How can a small protein grip a surface where oily and aromatic side chains on a helix lie beside loops with polar backbone groups? That is the problem posed by this site on the Paenibacillus proteasome lid subunit RPN8/RPN11, which contains a Jab1/MPN metalloenzyme (JAMM) motif.

Target sequence, possibly a single domain: MESIAITHQASEQLLTICRAALPKEACGVLVGTAAAEGNPATVTHIHAITNIHEDPLRSFRFHPGEWISVYYGMQKNRQALVGFFHSHPTTSAVPSKRDALGFPASGRQNSYWIISMAGGSAPVVQPYRLDNHTFRPLVLMLA

Starting minibinder, 78 residues: NEKFDELVEELRDKAELIRRYFRAIGRDESAEYIYDFFEEVIRELAEREDDEAIDLLEAALDFISDNFGDAIEAVRSQ

Modelled complex:
């Protein structure tokens, strides 16, 4: 089973971002350190990106200029792109068929994290790998 | 700025190759989404044409290389 990690501080930031976006889907970038021998990729920072989708309660679309600025900042800070996230305000952390459309990456080891806010005080964070158009769940570790 | 114009041309060409890839695999909605994404980046940065805009264009090209390199190679191999 493949693992991916997030620091406690980044996890708290992620949930804060998703809660603040309600009732809209939050989206953005997960930044940190790349996987190395013996250590999973680890999310240490969260960058929210404005959701510019025309139906933001049920879908997300990254603001392109914001995304490129975040990517540039990661390069300057020597941070690795670990993955992408979006939230489901009212549904479970199970990917919809549209979720692959919301993000353009292909052929890379990006992770795709879905945060369900449907549980109220108990959000669910589920990271995935996208393999041949199929979301495969990853084991989340708190680092 | 000749460097800026060269990078814009390169980014637009690569965005078109990515669009062709996704159309070729039957993902037309994704193809247009991704193309529109990079066209908006180009539009925003063309209005600036400052030193940061050049750095952002280079970052966008790096992003394409890291995330769409295989897609571009697949189109060029056909």
């Amino acid at each position: 089973m493949e693992s991916i990690a997030i620091t406690h501080q980044a996890s708290e930031q992620l949930l804060t971002i998703c809660r603040a976006a309600l009732p809209k889907e939050a989206c953005g970038v997960l930044v940190g350190t790349a996987a190395a021998e013996g250590n999973p990729a680890t999310v240490t920072h969260i960058h929210a990106i404005t959701n510019i989708h025309e139906d933001p309660l049920r879908s997300f679309r990254f603001h392109p200029g914001e995304w490129i600025s975040v990517y540039y900042g990661m390069q300057k800070n020597r941070q690795a792109l670990v993955g992408f996230f979006h939230s489901h305000p009212t549904t479970s952390a199970v990917p919809s068929k549209r979720d692959a459309l919301g993000f353009p990456a292909s052929g890379r080891q990006n992770s795709y994290w879905i945060i369900s806010m449907a549980g109220g005080s108990a959000p669910v964070v589920q990271p995935y790998r996208l393999d041949n158009h199929t979301f495969r769940p990853l084991v989340l570790m708190l680092a | 700025n000749e460097k800026f114009d060269e990078l814009v041309e390169e980014l637009r060409d690569k965005a078109e190759l990515i669009r062709r890839y996704f159309r070729a695999i039957g993902r037309d909605e994704s193809a247009e989404y991704i193309y529109d994404f990079f066209e908006e980046v180009i539009r925003e940065l063309a209005e600036r044409e400052d030193d940061e805009a050049i750095d952002l264009l280079e970052a966008a090209l790096d992003f394409i290389s890291d995330n769409f390199g295989d897609a571009i190679e697949a189109v060029r191999s056909q």

All structures and binding outcomes here are computer predictions, not measurements. Each step is compared with the working design, meaning the best one so far, and every substitution is in the binder.

## Step 1: D36N/F68M

Problem: Binder Asp36, in helix 2, grazes target Arg61, while binder Phe68, in helix 3, rests against target Pro104 and Ala105. Explain briefly how D36N/F68M changes predicted binding.

Solution: It leaves predicted binding about as is, and the pair is not kept. Asn36 has no steady partner, and Met68 only brushes target Pro104 and Ser106. New contacts may compensate: binder Ile25 meets target His133, and binder Asn67 forms a backbone-to-backbone hydrogen bond with target Gly107.

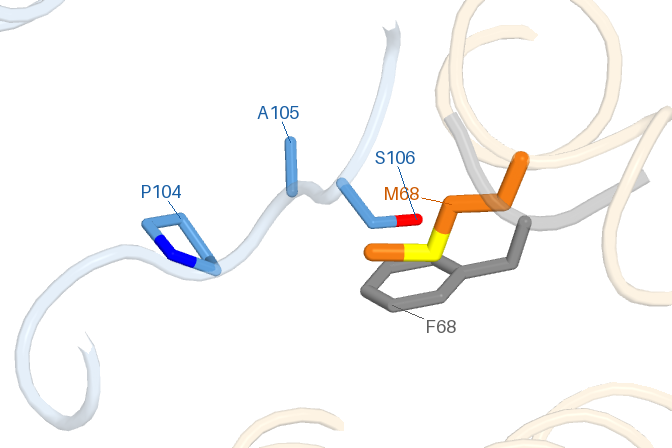
F68M, with the old side chain gray, the new one orange, and target Pro104, Ala105 and Ser106 blue. The close-ups each come from a single predicted structure, whose polar contacts are dashed; the text follows the consensus of the predictions, so the two can differ.

## Step 2: F37E

Problem: Binder Phe37, in helix 2, lies against target Pro64 and Trp67. Does F37E enhance predicted binding?

Solution: No, it sharply reduces predicted binding. No reliable bound arrangement emerges, plausibly because burying a charge against these nonpolar rings is costly.

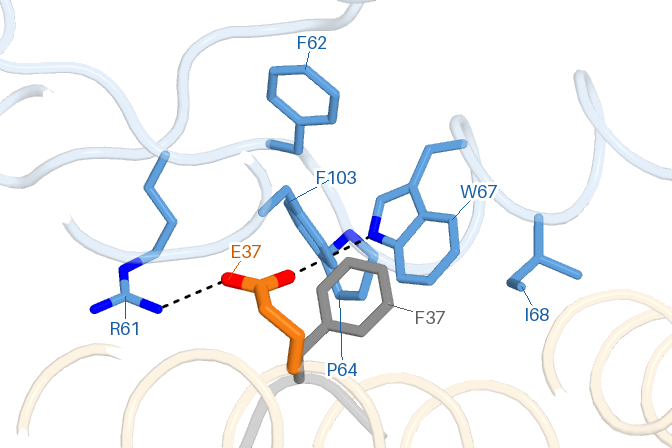
F37E beside target Pro64, Trp67 and Ile68.

## Step 3: F63V

Problem: Binder Phe63, in helix 3, contacts target Trp67 and Tyr71. Up, down, or flat: predicted binding after F63V?

Solution: Essentially flat, so Phe63 stays. Valine keeps both partners and also meets target Ile68, suggesting that a smaller hydrophobic group can supply this packing.

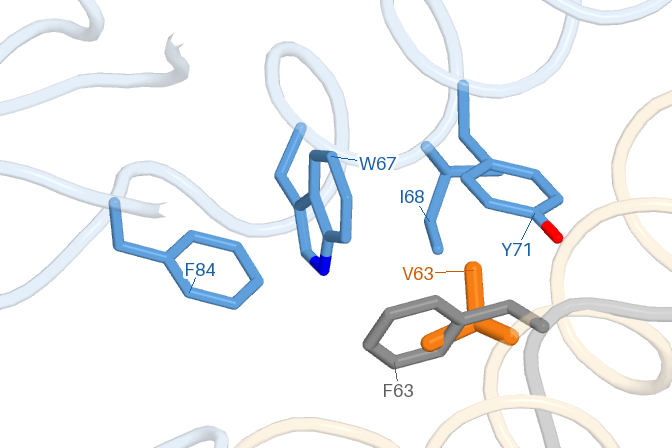
F63V among target Trp67, Ile68, Tyr71 and Phe84.

## Step 4: F37W

Problem: If F37W were adopted, enlarging the binder ring that meets target Pro64 and Trp67, would it be worth keeping for predicted binding?

Solution: No, predicted binding declines. Tryptophan retains those contacts and adds target Ile68, but its larger ring may fit less comfortably.

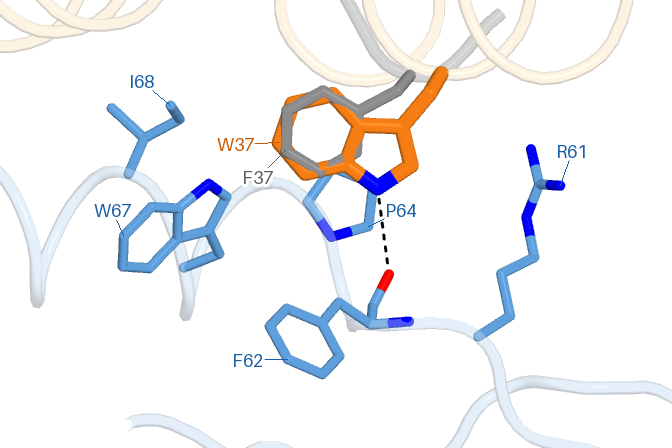
F37W with target Pro64, Trp67 and Ile68.

## Step 5: F37L

Problem: F37L replaces the same ring, facing target Pro64 and Trp67, with a branched aliphatic chain. Explain how modelled binding changes.

Solution: It erodes modelled binding severely. Leucine touches the same residues, so contacts alone do not explain the loss; a flat aromatic face may matter.

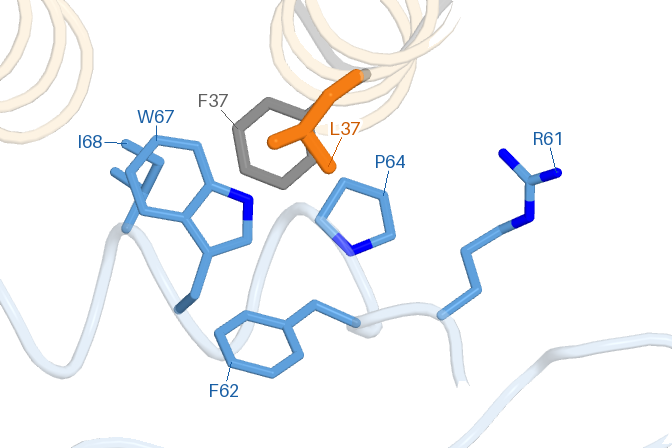
F37L near target Pro64 and Trp67.

## Step 6: A59Y

Problem: Binder Ala59, in helix 3, sets its methyl group against target Tyr72. Is A59Y expected to enhance binding?

Solution: No, expected binding falls steeply. The binder cannot be placed with confidence, perhaps because tyrosine is too bulky for such a close approach.

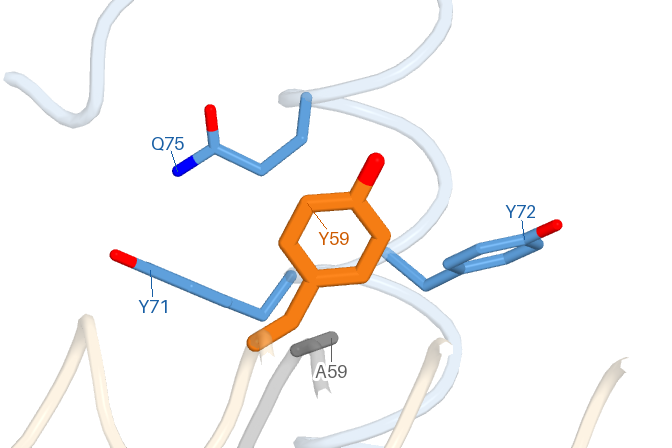
A59Y beside target Tyr71, Tyr72 and Gln75.

## Step 7: E44N/F68M

Problem: Binder Glu44, in helix 2, skims target His63 and Gly65, and binder Phe68 contacts target Pro104 and Ala105. Up, down, or flat: computed binding after E44N/F68M?

Solution: Far down. The binder shifts, leaving Asn44 without a steady partner and Met68 against target Ile68 and Tyr72. Since F68M is tolerated alongside D36N, suspicion falls on E44N or the combination, though neither substitution is tested alone.

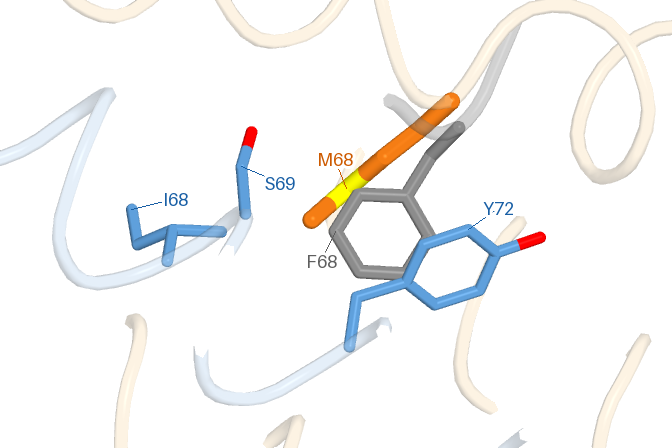
F68M near target Ile68, Ser69 and Tyr72, with the old binder superimposed on the new pose.

## Step 8: F37I

Problem: Binder Phe37 still faces target Pro64 and Trp67. Would F37I be worth keeping for predicted binding?

Solution: No, predicted binding declines drastically, and no trustworthy complex results. Isoleucine is hydrophobic, but its branched shape probably cannot stand in for the ring.

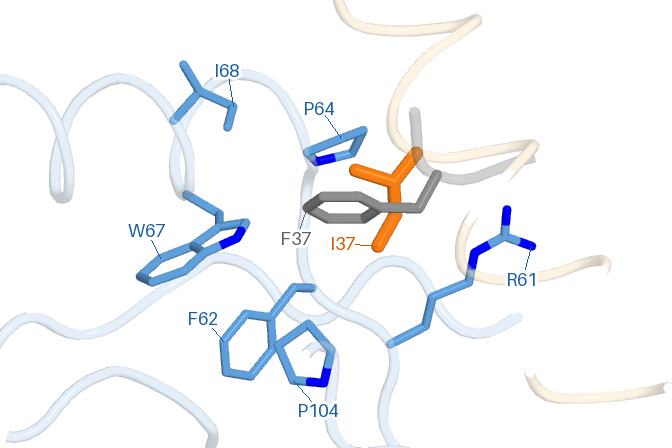
F37I with target Pro64, Trp67, Ile68 and Pro104.

## Step 9: A59L

Problem: Explain how A59L, which extends the binder side chain touching target Tyr72, changes predicted binding.

Solution: It erodes predicted binding. Leu59 reaches target Tyr71, Tyr72 and Gln75, binder Glu52 gains target Tyr72, and binder Val41 trades target Ile68 for Trp67. However, binder Asp62 and Asp66 lose their hydrogen bonds to target Gln75 and Tyr71, respectively. The added bulk seems to displace these polar pairs.

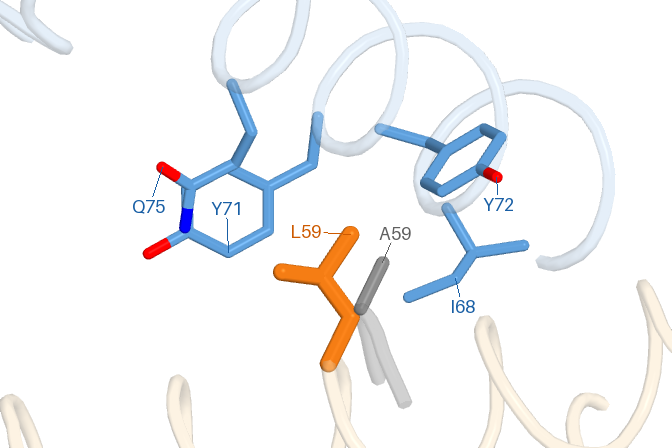
A59L among target Ile68, Tyr71, Tyr72 and Gln75.

## Step 10: F37M/A71L

Problem: Binder Phe37 leans on target Pro64 and Trp67, whereas binder Ala71, in helix 3, has no steady target contact. Does F37M/A71L enhance modelled binding?

Solution: No, it greatly reduces modelled binding. Met37 merely grazes target Trp67 and Leu71 stays unengaged, although binder Leu56 gains target Ser69. Losing the ring is the likely cause, given the other position 37 variants, but A71L may contribute.

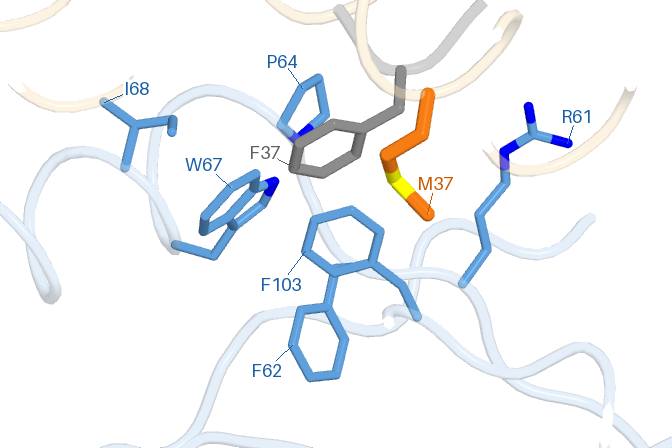
F37M near target Pro64, Trp67 and Phe103.

## Step 11: R27Q

Problem: Arg27, in a binder loop, lies against target His133 and hydrogen-bonds to it. Up, down, or flat: predicted binding after R27Q?

Solution: Roughly flat, and Arg27 stays. Gln27 makes no lasting target contact, which suggests that this interaction contributes little.

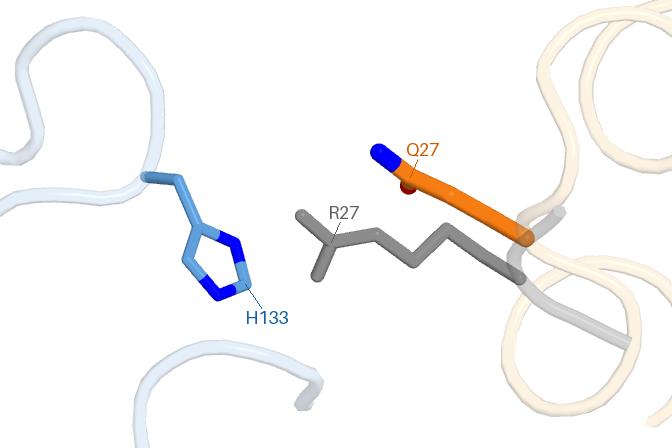
R27Q beside target His133.

## Step 12: L56V

Problem: Binder Leu56, in helix 3, nestles against target Ile68 and Tyr72. If L56V were adopted, would it be worth keeping for predicted binding?

Solution: Not especially; predicted binding barely changes, and Leu56 stays. Valine reaches both partners, so the shorter chain apparently suffices.

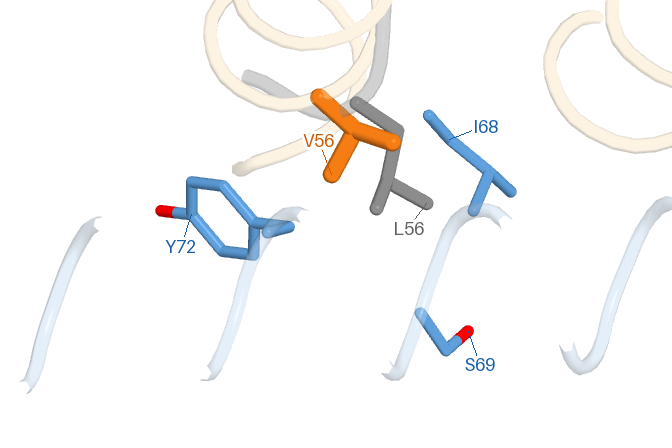
L56V with target Ile68, Ser69 and Tyr72.

## Step 13: D70N

Problem: Binder Asp70, in helix 3, has no persistent contact with the target. Explain briefly how D70N changes computed binding.

Solution: It leaves computed binding much as is and is not kept. Asn70 is equally unengaged, so the charge here probably matters little.

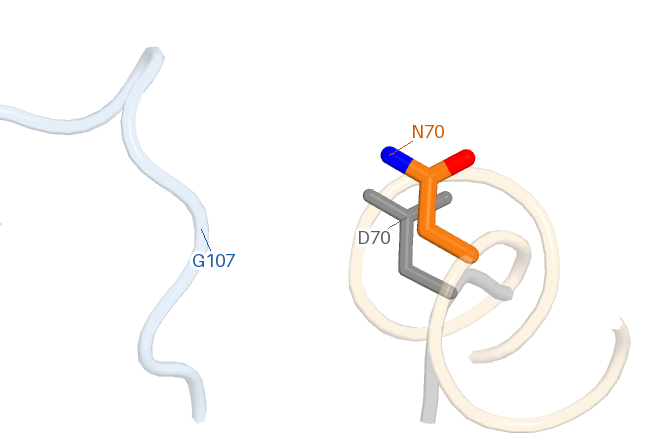
D70N near target Gly107.

## Step 14: S30R/E40T

Problem: In binder helix 2, Ser30 brushes target Leu101 and Glu40 rests on target Pro64. Does S30R/E40T enhance predicted binding?

Solution: Yes, it enhances predicted binding, and both substitutions enter the working design. Arg30 lies against target Leu101 and hydrogen-bonds to the backbone of target Ala100, Leu101 and Phe103, while Thr40 keeps target Pro64. Arginine's reach and hydrogen-bond donors suit a loop's carbonyls and may explain the gain, but neither substitution is isolated.

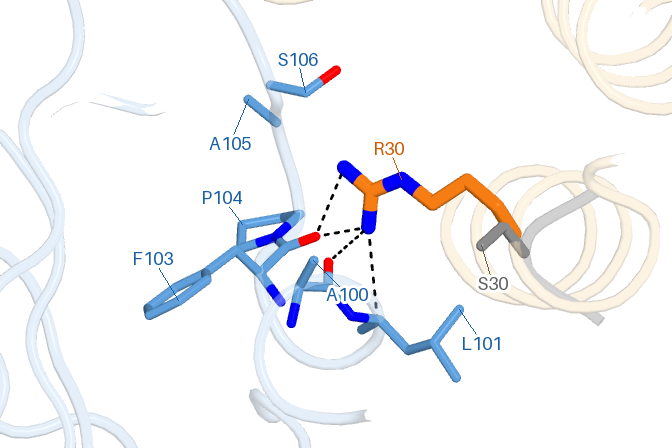
S30R beside target Ala100, Leu101, Phe103 and Pro104.

## Step 15: D50N

Problem: Asp50 sits in a binder loop with no steady target partner. Up, down, or flat: predicted binding after D50N?

Solution: Down, so Asp50 stays. Asn50 also lacks a partner, yet binder Tyr33 and Ile34 lose their packing with target Gly102 and Pro104, respectively. The effect seems indirect, and the contacts do not reveal its cause.

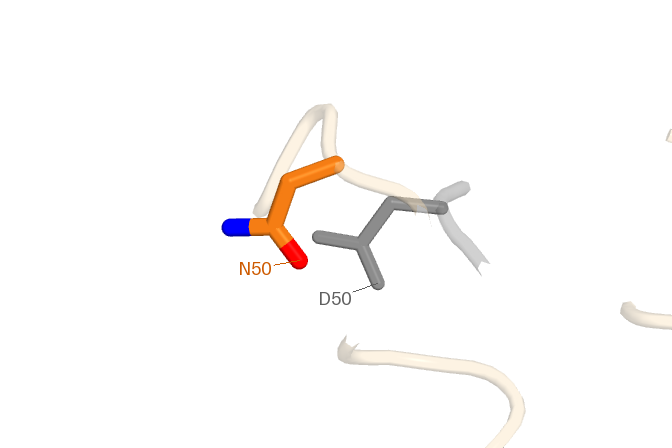
D50N, with no target residue close enough to show.

## Step 16: A59L/N67Y

Problem: Binder Ala59 touches target Tyr72. Binder Asn67, also in helix 3, contacts target Ala105 and hydrogen-bonds to target Asn110. Would A59L/N67Y be worth keeping for predicted binding?

Solution: No, predicted binding declines sharply. Leu59 meets target Tyr72 and Gln75, and Tyr67 touches and hydrogen-bonds to target Asn110 but leaves Ala105. Binder Ala60 loses target Ile68, and binder Asp62 again loses its bond to target Gln75. Crowding at position 59 probably contributes, as in step 9; the share due to N67Y is unknown.

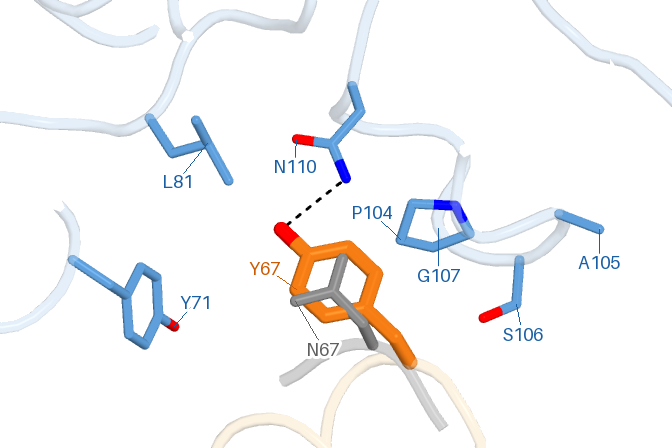
N67Y among target Tyr71, Ala105 and Asn110.

## Step 17: F63Y

Problem: In the working design, binder Phe63 contacts target Trp67, Tyr71, Pro104 and Ala105. Explain how F63Y changes predicted binding.

Solution: It boosts predicted binding and is kept. Tyr63 sits against target Trp67, Ile68 and Tyr71, and hydrogen-bonds to target Trp67 and the Pro104 backbone. Binder Arg30 gains a bond to the target Ala105 backbone, and binder Tyr33 and Phe68 gain contact with target Pro104. The hydroxyl likely satisfies polar groups while the ring preserves hydrophobic packing.

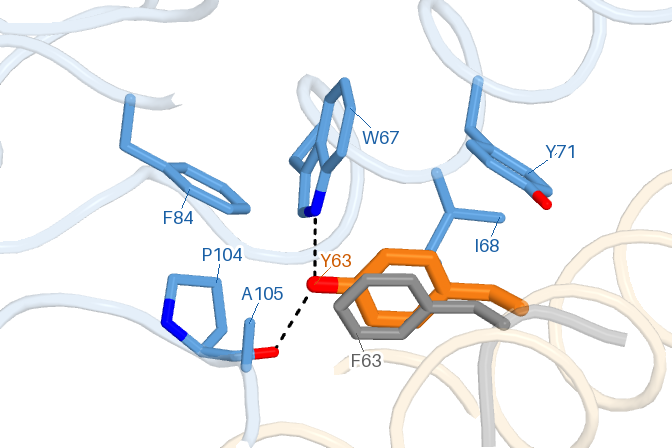
F63Y among target Trp67, Ile68, Tyr71 and Pro104.

## The resulting design

The best design overall carries S30R/E40T/F63Y. It is predicted to bind far better than the starting design, and its interface is modelled with confidence.

Final sequence: NEKFDELVEELRDKAELIRRYFRAIGRDERAEYIYDFFETVIRELAEREDDEAIDLLEAALDYISDNFGDAIEAVRSQ

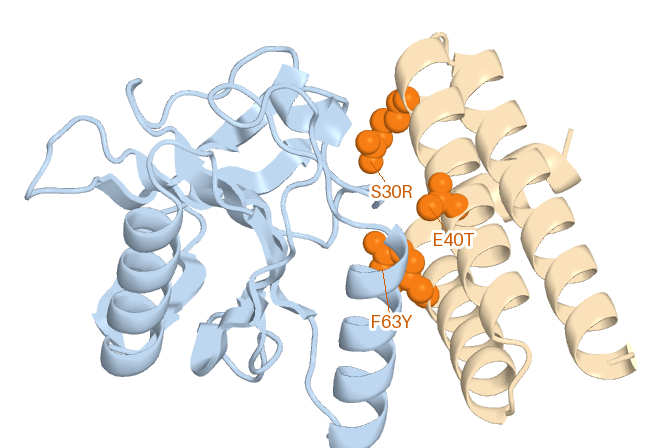
The whole final complex, with the target pale blue, the binder pale orange and the S30R/E40T/F63Y side chains as orange spheres.

## What this target wants

The predictions favor a closely fitted hydrophobic center over target Pro64, Trp67, Ile68 and Tyr72. Binder position 37 prefers phenylalanine, with tryptophan costly and the nonaromatic replacements much more so. Position 59 prefers a small side chain such as alanine, while position 56 accepts leucine or valine.

Around that center, the predictions favor hydrogen bonds to the target loop backbone from Ala100 to Ala105. Binder position 63 tolerates valine but does best with tyrosine, which links the target's helix and loop. Arginine at binder position 30, tested only with threonine at 40, reaches the same loop.

For predicted binding, avoid replacing binder Phe37, enlarging Ala59, or introducing D50N or E44N/F68M. Little changes with R27Q or D70N. Touching more of the target is not enough, as F37W and A59L show: a side chain also appears to need the right fit.